Biochemist: The target is flavodoxin from Georgenia, with this sequence: MKALVVYESHFGNTGRVARAVAAGLRTGAEVEVLDVADAPPVGAVDADLLVIGAPTHVLGLSRPDSRREAMERAGLEEESRPGIREWLEEGGELTVPVAVYDTRTHESKLPGSAARAVVRRLRQLKVPVVAPPEHFAVHGSEGPLAPGEEERATEWGRGLLVLPGA

The starting minibinder is: SEEARRAIEAEAASLSPEVRRILQRGFLKFVLRGNEEAFEEAVEEAQDLREKNGEPIDELSNEALEILFELLGAEGMTPEEIN

Modelled complex:
């Protein structure tokens, strides 16, 4: 079994979750973990399972301006980079089963989920989603991850190995 | 603060009628029916429309969104307009 984890991260939290999920998956799979900026085009994904991870921005997936602002706050002086939104918009056929997670603030009372936004897009594309989207809490807007979330991410990743369609 | 609230009120007034209606409808579905996804979709649709129209897209904090939607939710939409 081969799994690919593609993530977007600006403060390190979503990437830390990606690595924890991969650790869980590696108990039964070969796993590659890629920042979305280094990922193959969506239509060129070659895996038995794809995991998509994204931070929650303004109730959904990041946009170029919000992404640039987050990078600046993180002390990173990089130009606008593609995020999961743009990666999914590239087109191409995605035929592998997908699992989705996000990171989001522990503290907001407003709804919002990058993972739900990904699932809505995957439904439009008729791509199978093998589990309900999962959410990992961060403190404030920048982190760190809430206590226990890395362990929970590893358990979630391990659980994906036994799902139908994985 | 009173200054921050006034700035947000001005921003709400600057929204195009279509953007405002989309946001108000989604917010009311969330508040009245608990429909979180409808609200998330409304924010997504509003931002897509502003981007398509070449309007500047400012990233709003969750605090600013809470204040903005309280103000928008108080404006005279009827249940018929929500549906």
């Amino acid at each position: 079994m081969k799994a690919l984890v593609v993530y977007e991260s600006h403060f390190g939290n979503t990437g830390r979750v990606a690595r924890a999920v991969a650790a869980g998956l590696r108990t039964g799979a070969e796993v590659e973990v890629l920042d979305v900026a280094d990922a193959p085009p969506v239509g060129a994904v070659d895996a038995d399972l794809l995991v998509i991870g994204a931070p929650t921005h303004v109730l959904g997936l990041s946009r170029p301006d919000s992404r640039r602002e987050a990078m600046e706050r993180a002390g990173l002086e990089e130009e606008s980079r593609p995020g999961i939104r743009e990666w999914l918009e590239e087109g191409g056929e995605l035929t592998v089963p997908v699992a989705v997670y996000d990171t989001r603030t522990h503290e907001s009372k407003l709804p919002g989920s990058a993972a739900r936004a990904v699932v809505r897009r995957l439904r439009q594309l008729k791509v199978p989603v093998v589990a309900p989207p999962e959410h990992f809490a961060v403190h404030g807007s920048e982190g760190p991850l809430a206590p226990g979330e890395e362990e929970r991410a590893t358990e979630w990743g391990r659980g994906l190995l036994v799902l139908p369609g994985a | 603060s009173e200054e921050a609230r006034r700035a947000i009120e001005a921003e709400a007034a600057s929204l195009s009628p279509e953007v405002r209606r989309i946001l108000q409808r989604g917010f009311l579905k969330f508040v009245l029916r608990g429909n979180e996804e409808a609200f998330e979709e409304a924010v997504e649709e509003a931002q897509d429309l502003r981007e398509k129209n070449g309007e500047p897209i400012d990233e709003l904090s969750n605090e600013a969104l809470e204040i903005l939607f309280e103000l928008l939710g108080a404006e005279g939409m009827t249940p018929e307009e929500i549906n």

Every structure and every shift in binding here comes from computation, with nothing measured. What does the binder mutation E44T do?

Structural biologist: It is predicted to weaken binding, so the starting design remains the current lead. E44, on the binder's third helix, forms salt bridges with target R63 and R85. With threonine there, the binder cannot be placed reliably. Presumably this short, neutral side chain gives up both bridges and offers nothing in return.

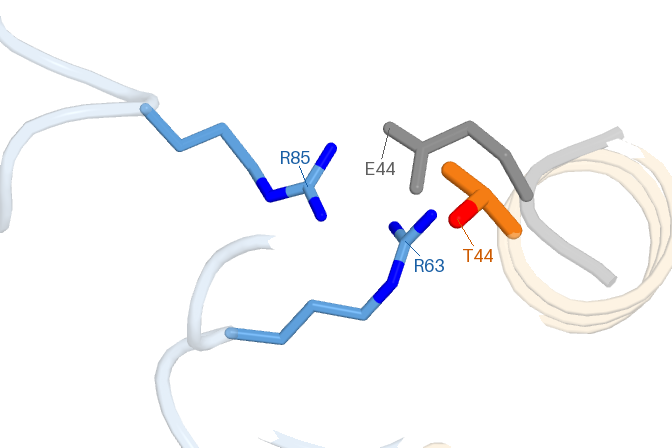
E44T, laid onto the earlier design's pose near target R63 and R85, with the old side chain gray, the new one orange and target residues blue. Dashes in these pictures mark polar contacts in a single prediction; the text follows the consensus of the predictions, so the two can differ.

Biochemist: How about E37D, on the same helix?

Structural biologist: Predicted binding is essentially unchanged, and the mutation is not kept. Glutamate lies against target R120 and pairs with its charge. The shorter aspartate loses that packing but bridges to both R116 and R120, while binder F39 and L65 gain contacts with target L110 and L59, respectively. Either acid seems to suit this basic patch.

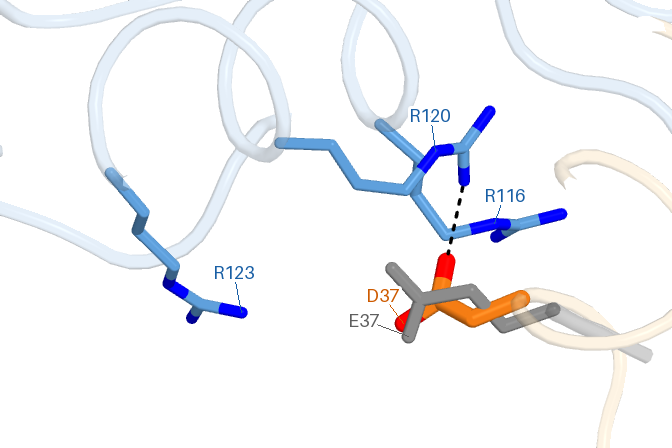
E37D beside target R116, R120 and R123.

Biochemist: What happens with D48F and E66Y together?

Structural biologist: That candidate is less likely to bind, by the model. In the current lead, D48 on helix 3 makes a salt bridge with target R63, and E66 on helix 4 only grazes target K109 and L110. The variant has no dependable pose. Losing the bridge could matter, as could fitting in the aromatic rings, but the two mutations cannot be judged separately.

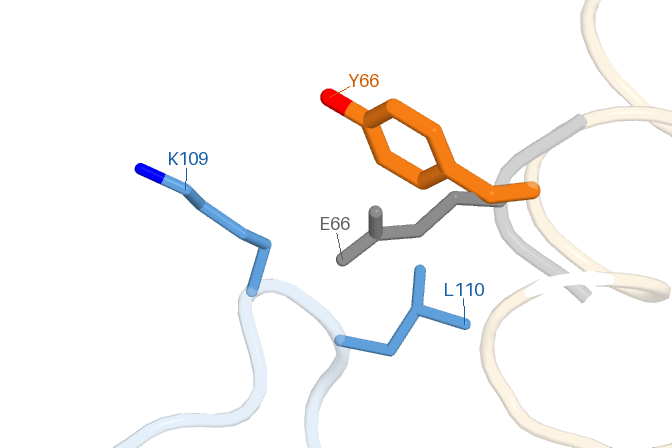
E66Y beside target K109 and L110.

Biochemist: And E59V, in the binder's loop between helices 3 and 4?

Structural biologist: It is expected to help, and this candidate becomes the current lead. The glutamate touches target S66 and hydrogen-bonds to it, whereas valine has no consistent partner. Elsewhere, binder Q47 gains a hydrogen bond to target R63. The loop may let the binder settle differently, but the local contacts don't explain the gain.

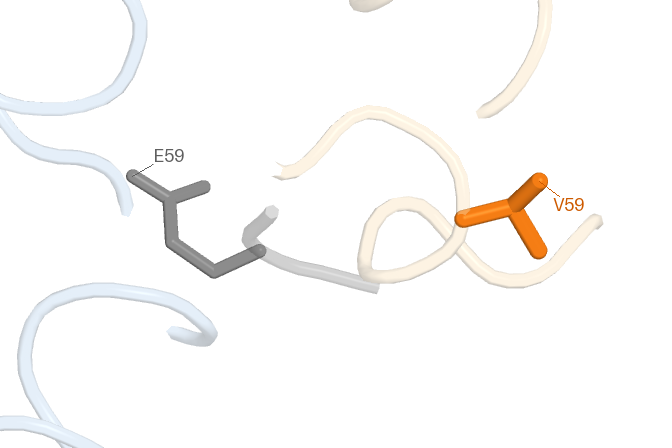
E59V, with the old binder laid onto the new pose and no target residue close enough to draw.

Biochemist: With V59 in place, what does E40T do?

Structural biologist: The predicted effect is strongly negative. E40, on binder helix 3, does several jobs: it rests against target L59 and G112, hydrogen-bonds to the G112 backbone, and forms salt bridges with R116 and R120. The threonine variant yields no trustworthy complex. A short, branched, uncharged side chain probably cannot link the target's loop to those helical arginines.

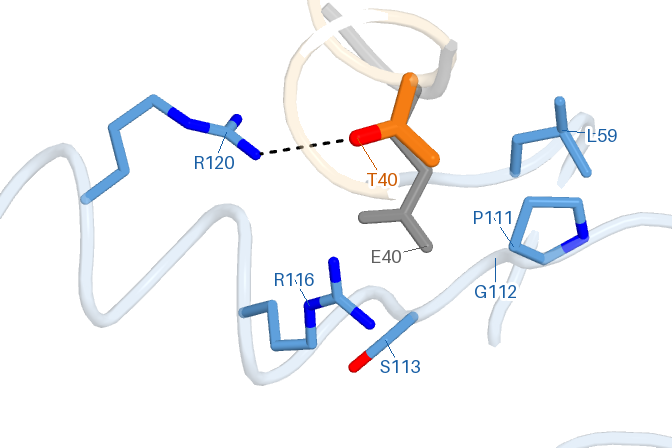
E40T among target L59, G112, R116 and R120.

Biochemist: What about E40N at that position?

Structural biologist: It too is predicted to impair binding severely, so E40 stays. Again the binder's placement is too uncertain to read new contacts. Asparagine can make hydrogen bonds, but it is neutral and shorter than glutamate. Both replacements suggest that polarity alone is insufficient here, though neither separates charge from reach.

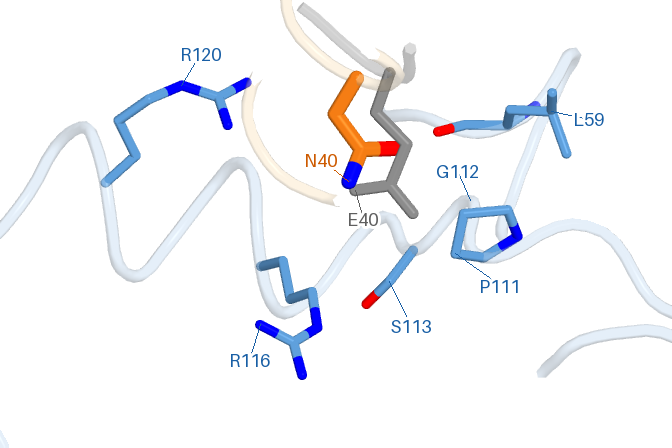
E40N among target L59, G112, R116 and R120.

Biochemist: How does Q47E with S61L fare?

Structural biologist: The pair is expected to hurt and is set aside. On binder helix 3, Q47 lies against target R63 and hydrogen-bonds to it; glutamate keeps the packing and makes a salt bridge. At binder loop position 61, leucine only brushes target V58, as serine does. Binder E40 also loses its contact with target L59. Neither mutation can be singled out, but an extra salt bridge evidently doesn't guarantee a better prediction.

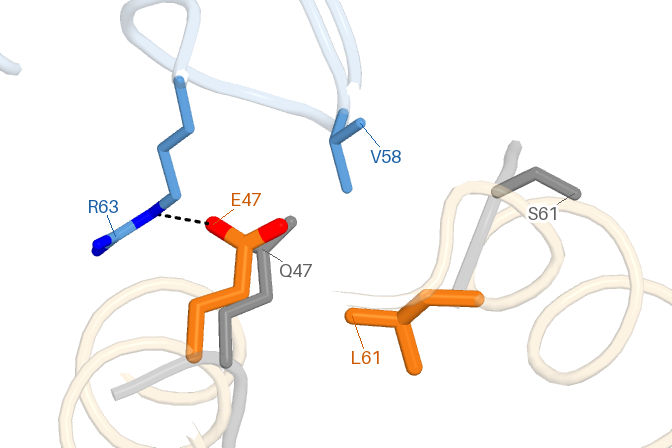
Q47E and S61L with target V58 and R63.

Biochemist: What about F30E, on the binder's second helix?

Structural biologist: Binding is predicted to weaken, so F30 is retained. Its ring sits against target P111, which glutamate hardly reaches. Binder F39 and L65 pick up contacts with target L110 and L59, while binder E40 loses its own with L59. Proline offers a nonpolar face, which likely suits an aromatic ring better than a carboxylate.

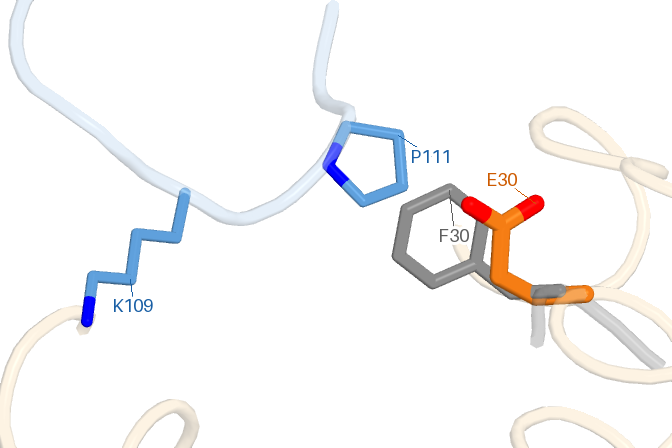
F30E near target K109 and P111.

Biochemist: Back in the binder's loop, what does S61P do?

Structural biologist: This one is predicted to improve binding, and it joins E59V in the current lead. Serine skims target V58, and proline has no persistent target contact. However, binder V59 now meets target S66, and binder E66 hydrogen-bonds to the backbone of target K109. In exchange, binder E40 loses contact with target L59, and binder Q47 its hydrogen bond to target R63. Proline restricts the backbone, so it may act by shaping the entry into helix 4.

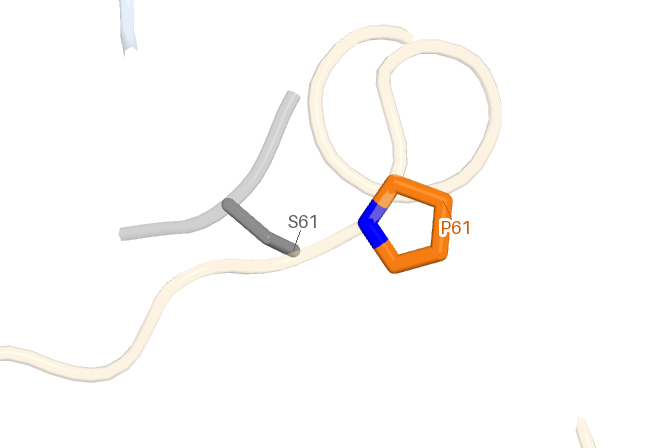
S61P, with the old binder laid onto the new pose and no target residue near enough to show.

Biochemist: On that background, how does E44Q compare?

Structural biologist: It is much less likely to bind, by the model, and is dropped. The salt bridges to target R63 and R85 become hydrogen bonds, and glutamine adds another to the backbone of target V58. Since the side chain is nearly the same size, the inference is that these neutral bonds don't make up for the lost charge pairing.

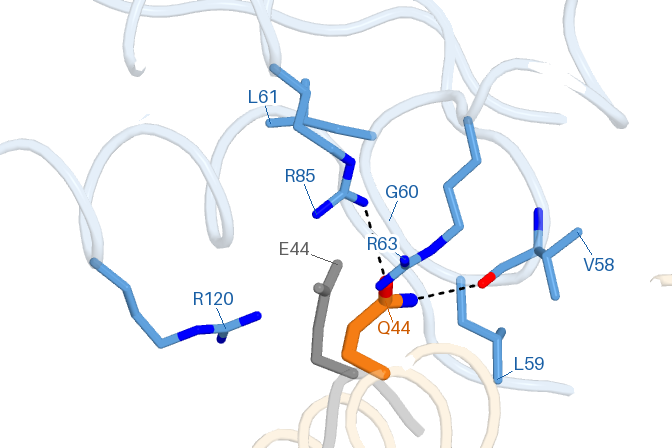
E44Q with target V58, R63 and R85.

Biochemist: And D48Q?

Structural biologist: Its predicted effect is negative, so the current lead stands. Binder D48 forms a salt bridge with target R63, whereas glutamine makes only glancing contact. That arginine seems to favor a negative charge at this position, which also fits the candidate containing D48F.

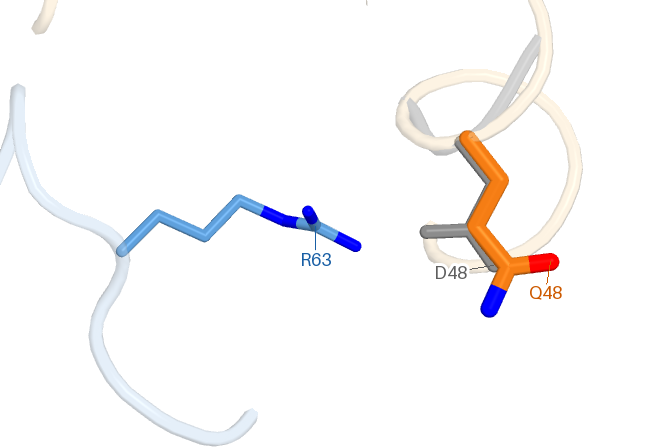
D48Q beside target R63.

Biochemist: What comes of combining V43M and E66S?

Structural biologist: Together they are predicted to impair binding, and neither is kept. On binder helix 3, methionine preserves valine's contact with target L59 and adds V58. On helix 4, serine loses glutamate's hydrogen bond to the target K109 backbone and its packing against K109 and L110, leaving a faint touch on L110. Binder V59 also parts from target S66. Either mutation, or both, could be responsible.

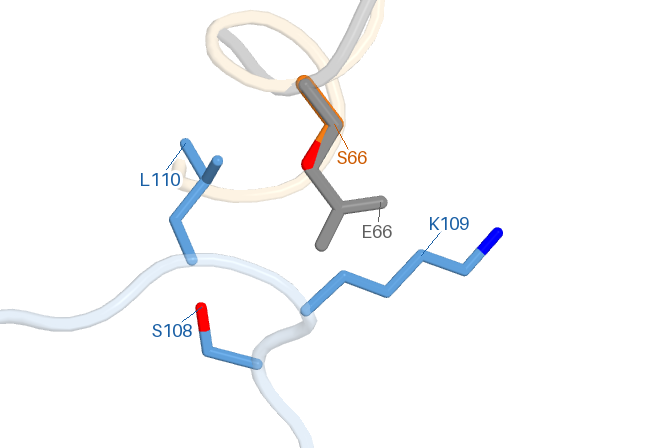
E66S near target S108, K109 and L110.

Biochemist: What about F27Y with D58I?

Structural biologist: They are predicted to strengthen binding greatly, and both enter the current lead. Their own contacts say little. On binder helix 2, tyrosine scarcely reaches target L110, just like phenylalanine. In the loop, aspartate has no stable partner and isoleucine merely grazes target V58. The gains lie nearby: binder I57 settles against target R63 and D65, and binder L65 against target V58. The loop may be seated better, but neither mutation can take the credit alone.

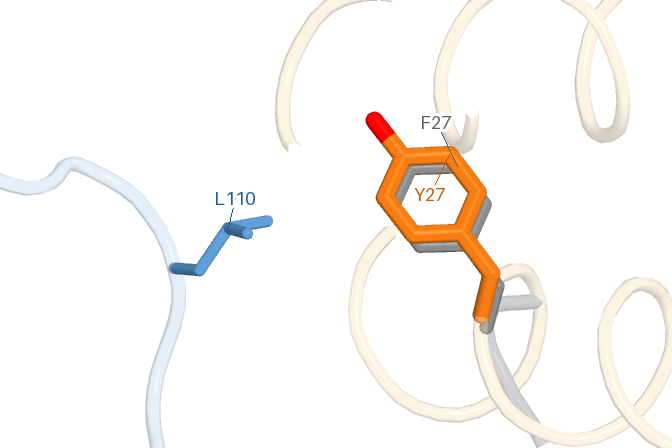
F27Y beside target L110.

Biochemist: How does E44R with P61V do against that?

Structural biologist: That combination is expected to hurt badly and goes no further. In the current lead, E44 bridges to target R63 and R85, while P61 lightly touches target R73. No reliable arrangement emerges for the variant. Arginine would bring positive charge toward two target arginines, and valine would relax proline's backbone constraint. Both are plausible costs, and their shares are unknown.

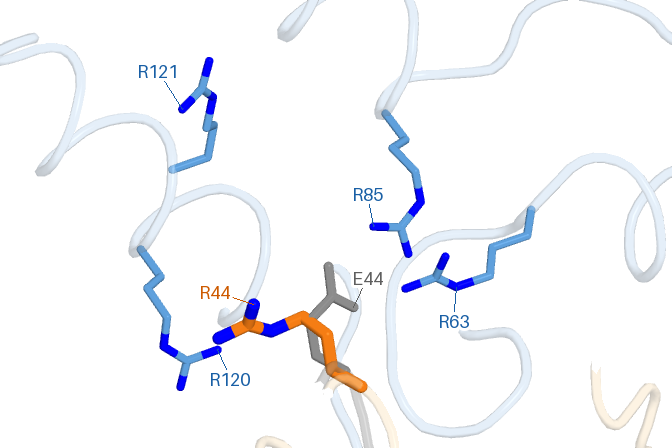
E44R among target R63, R85, R120 and R121.

Biochemist: What does E66A do on its own?

Structural biologist: The predicted effect is about neutral, and the current lead keeps E66. Alanine gives up hydrogen bonds to target S108 and the K109 backbone, along with packing against K109, but still contacts L110. Those bonds apparently add little net benefit here. That cautions against blaming E66S for the earlier pair's result, although the background differs.

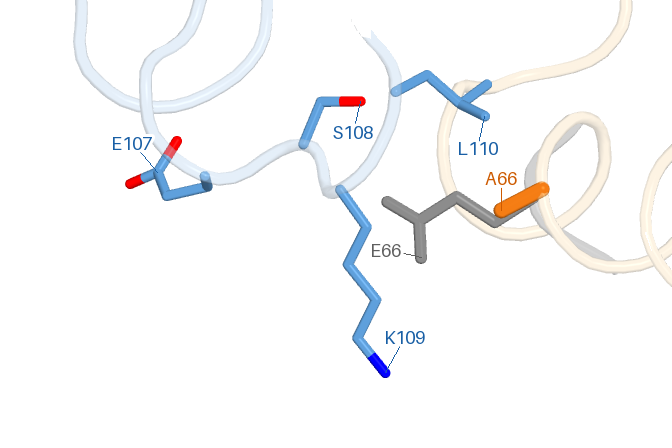
E66A beside target E107, S108, K109 and L110.

Biochemist: And E44W?

Structural biologist: It is about as likely to bind as the current lead, by the model, so E44 stays. Tryptophan loses the salt bridges to target R63 and R85, but hydrogen-bonds to the target L59 backbone and lies against G60, R116, A117 and R120. Binder V59 gains a backbone hydrogen bond to target R73, while binder E37 loses its bridge to target R120. The broad ring seems to repay the lost charge pairing with packing, which threonine and glutamine apparently cannot.

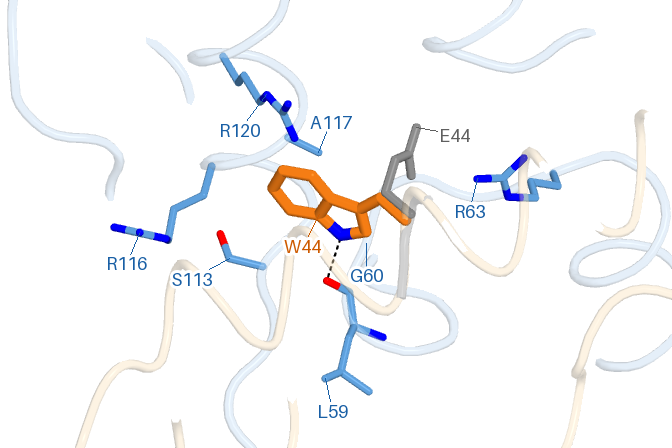
E44W among target L59, G60, R116, A117 and R120.

Biochemist: Which candidate ranks highest overall?

Structural biologist: The one carrying F27Y, D58I, E59V and S61P, which is predicted to bind far better than the start and has a confidently modelled interface. Its sequence is: SEEARRAIEAEAASLSPEVRRILQRGYLKFVLRGNEEAFEEAVEEAQDLREKNGEPIIVLPNEALEILFELLGAEGMTPEEIN

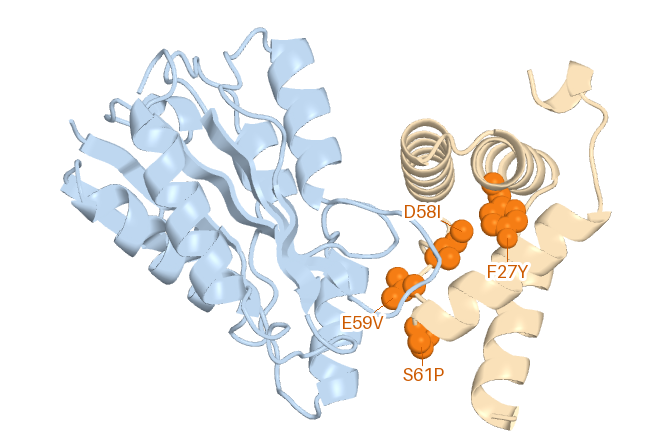
The whole final complex, with the target pale blue, the binder pale orange and side chains that differ from the start as orange spheres.

Biochemist: So what does this target want from a binder?

Structural biologist: The predictions favor an acidic helix facing the target's arginines. Binder E40 reaches target R116, R120 and the G112 backbone, with binder E36 and E37 adding salt bridges alongside; aspartate also serves at 37. Binder E44, D48 and E51 gather around target R63, and E44 also reaches R85. Position 44 accepts either glutamate's charge or tryptophan's broad packing.

They also favor nonpolar side chains against the target's loops. Binder F30 and F39 cover target P111, binder F39 and V43 meet target L59, and binder L65 and F69 meet target V58 and L110, respectively. Of these, only F30 is probed alone. In the binder's own loop, valine at 59 and proline at 61 are preferred, as is isoleucine at 58 together with tyrosine at 27 on helix 2. These may work largely through positioning: in the final complex, binder I57 and V59 between them lie against target R63, D65, S66 and E69. Binder position 66 tolerates alanine.

The predictions argue against short neutral residues at binder position 40, threonine or glutamine at 44, glutamine at 48 and glutamate in place of the ring at 30. Positive charge at 44 also looks unfavorable, though that evidence comes from a paired mutation.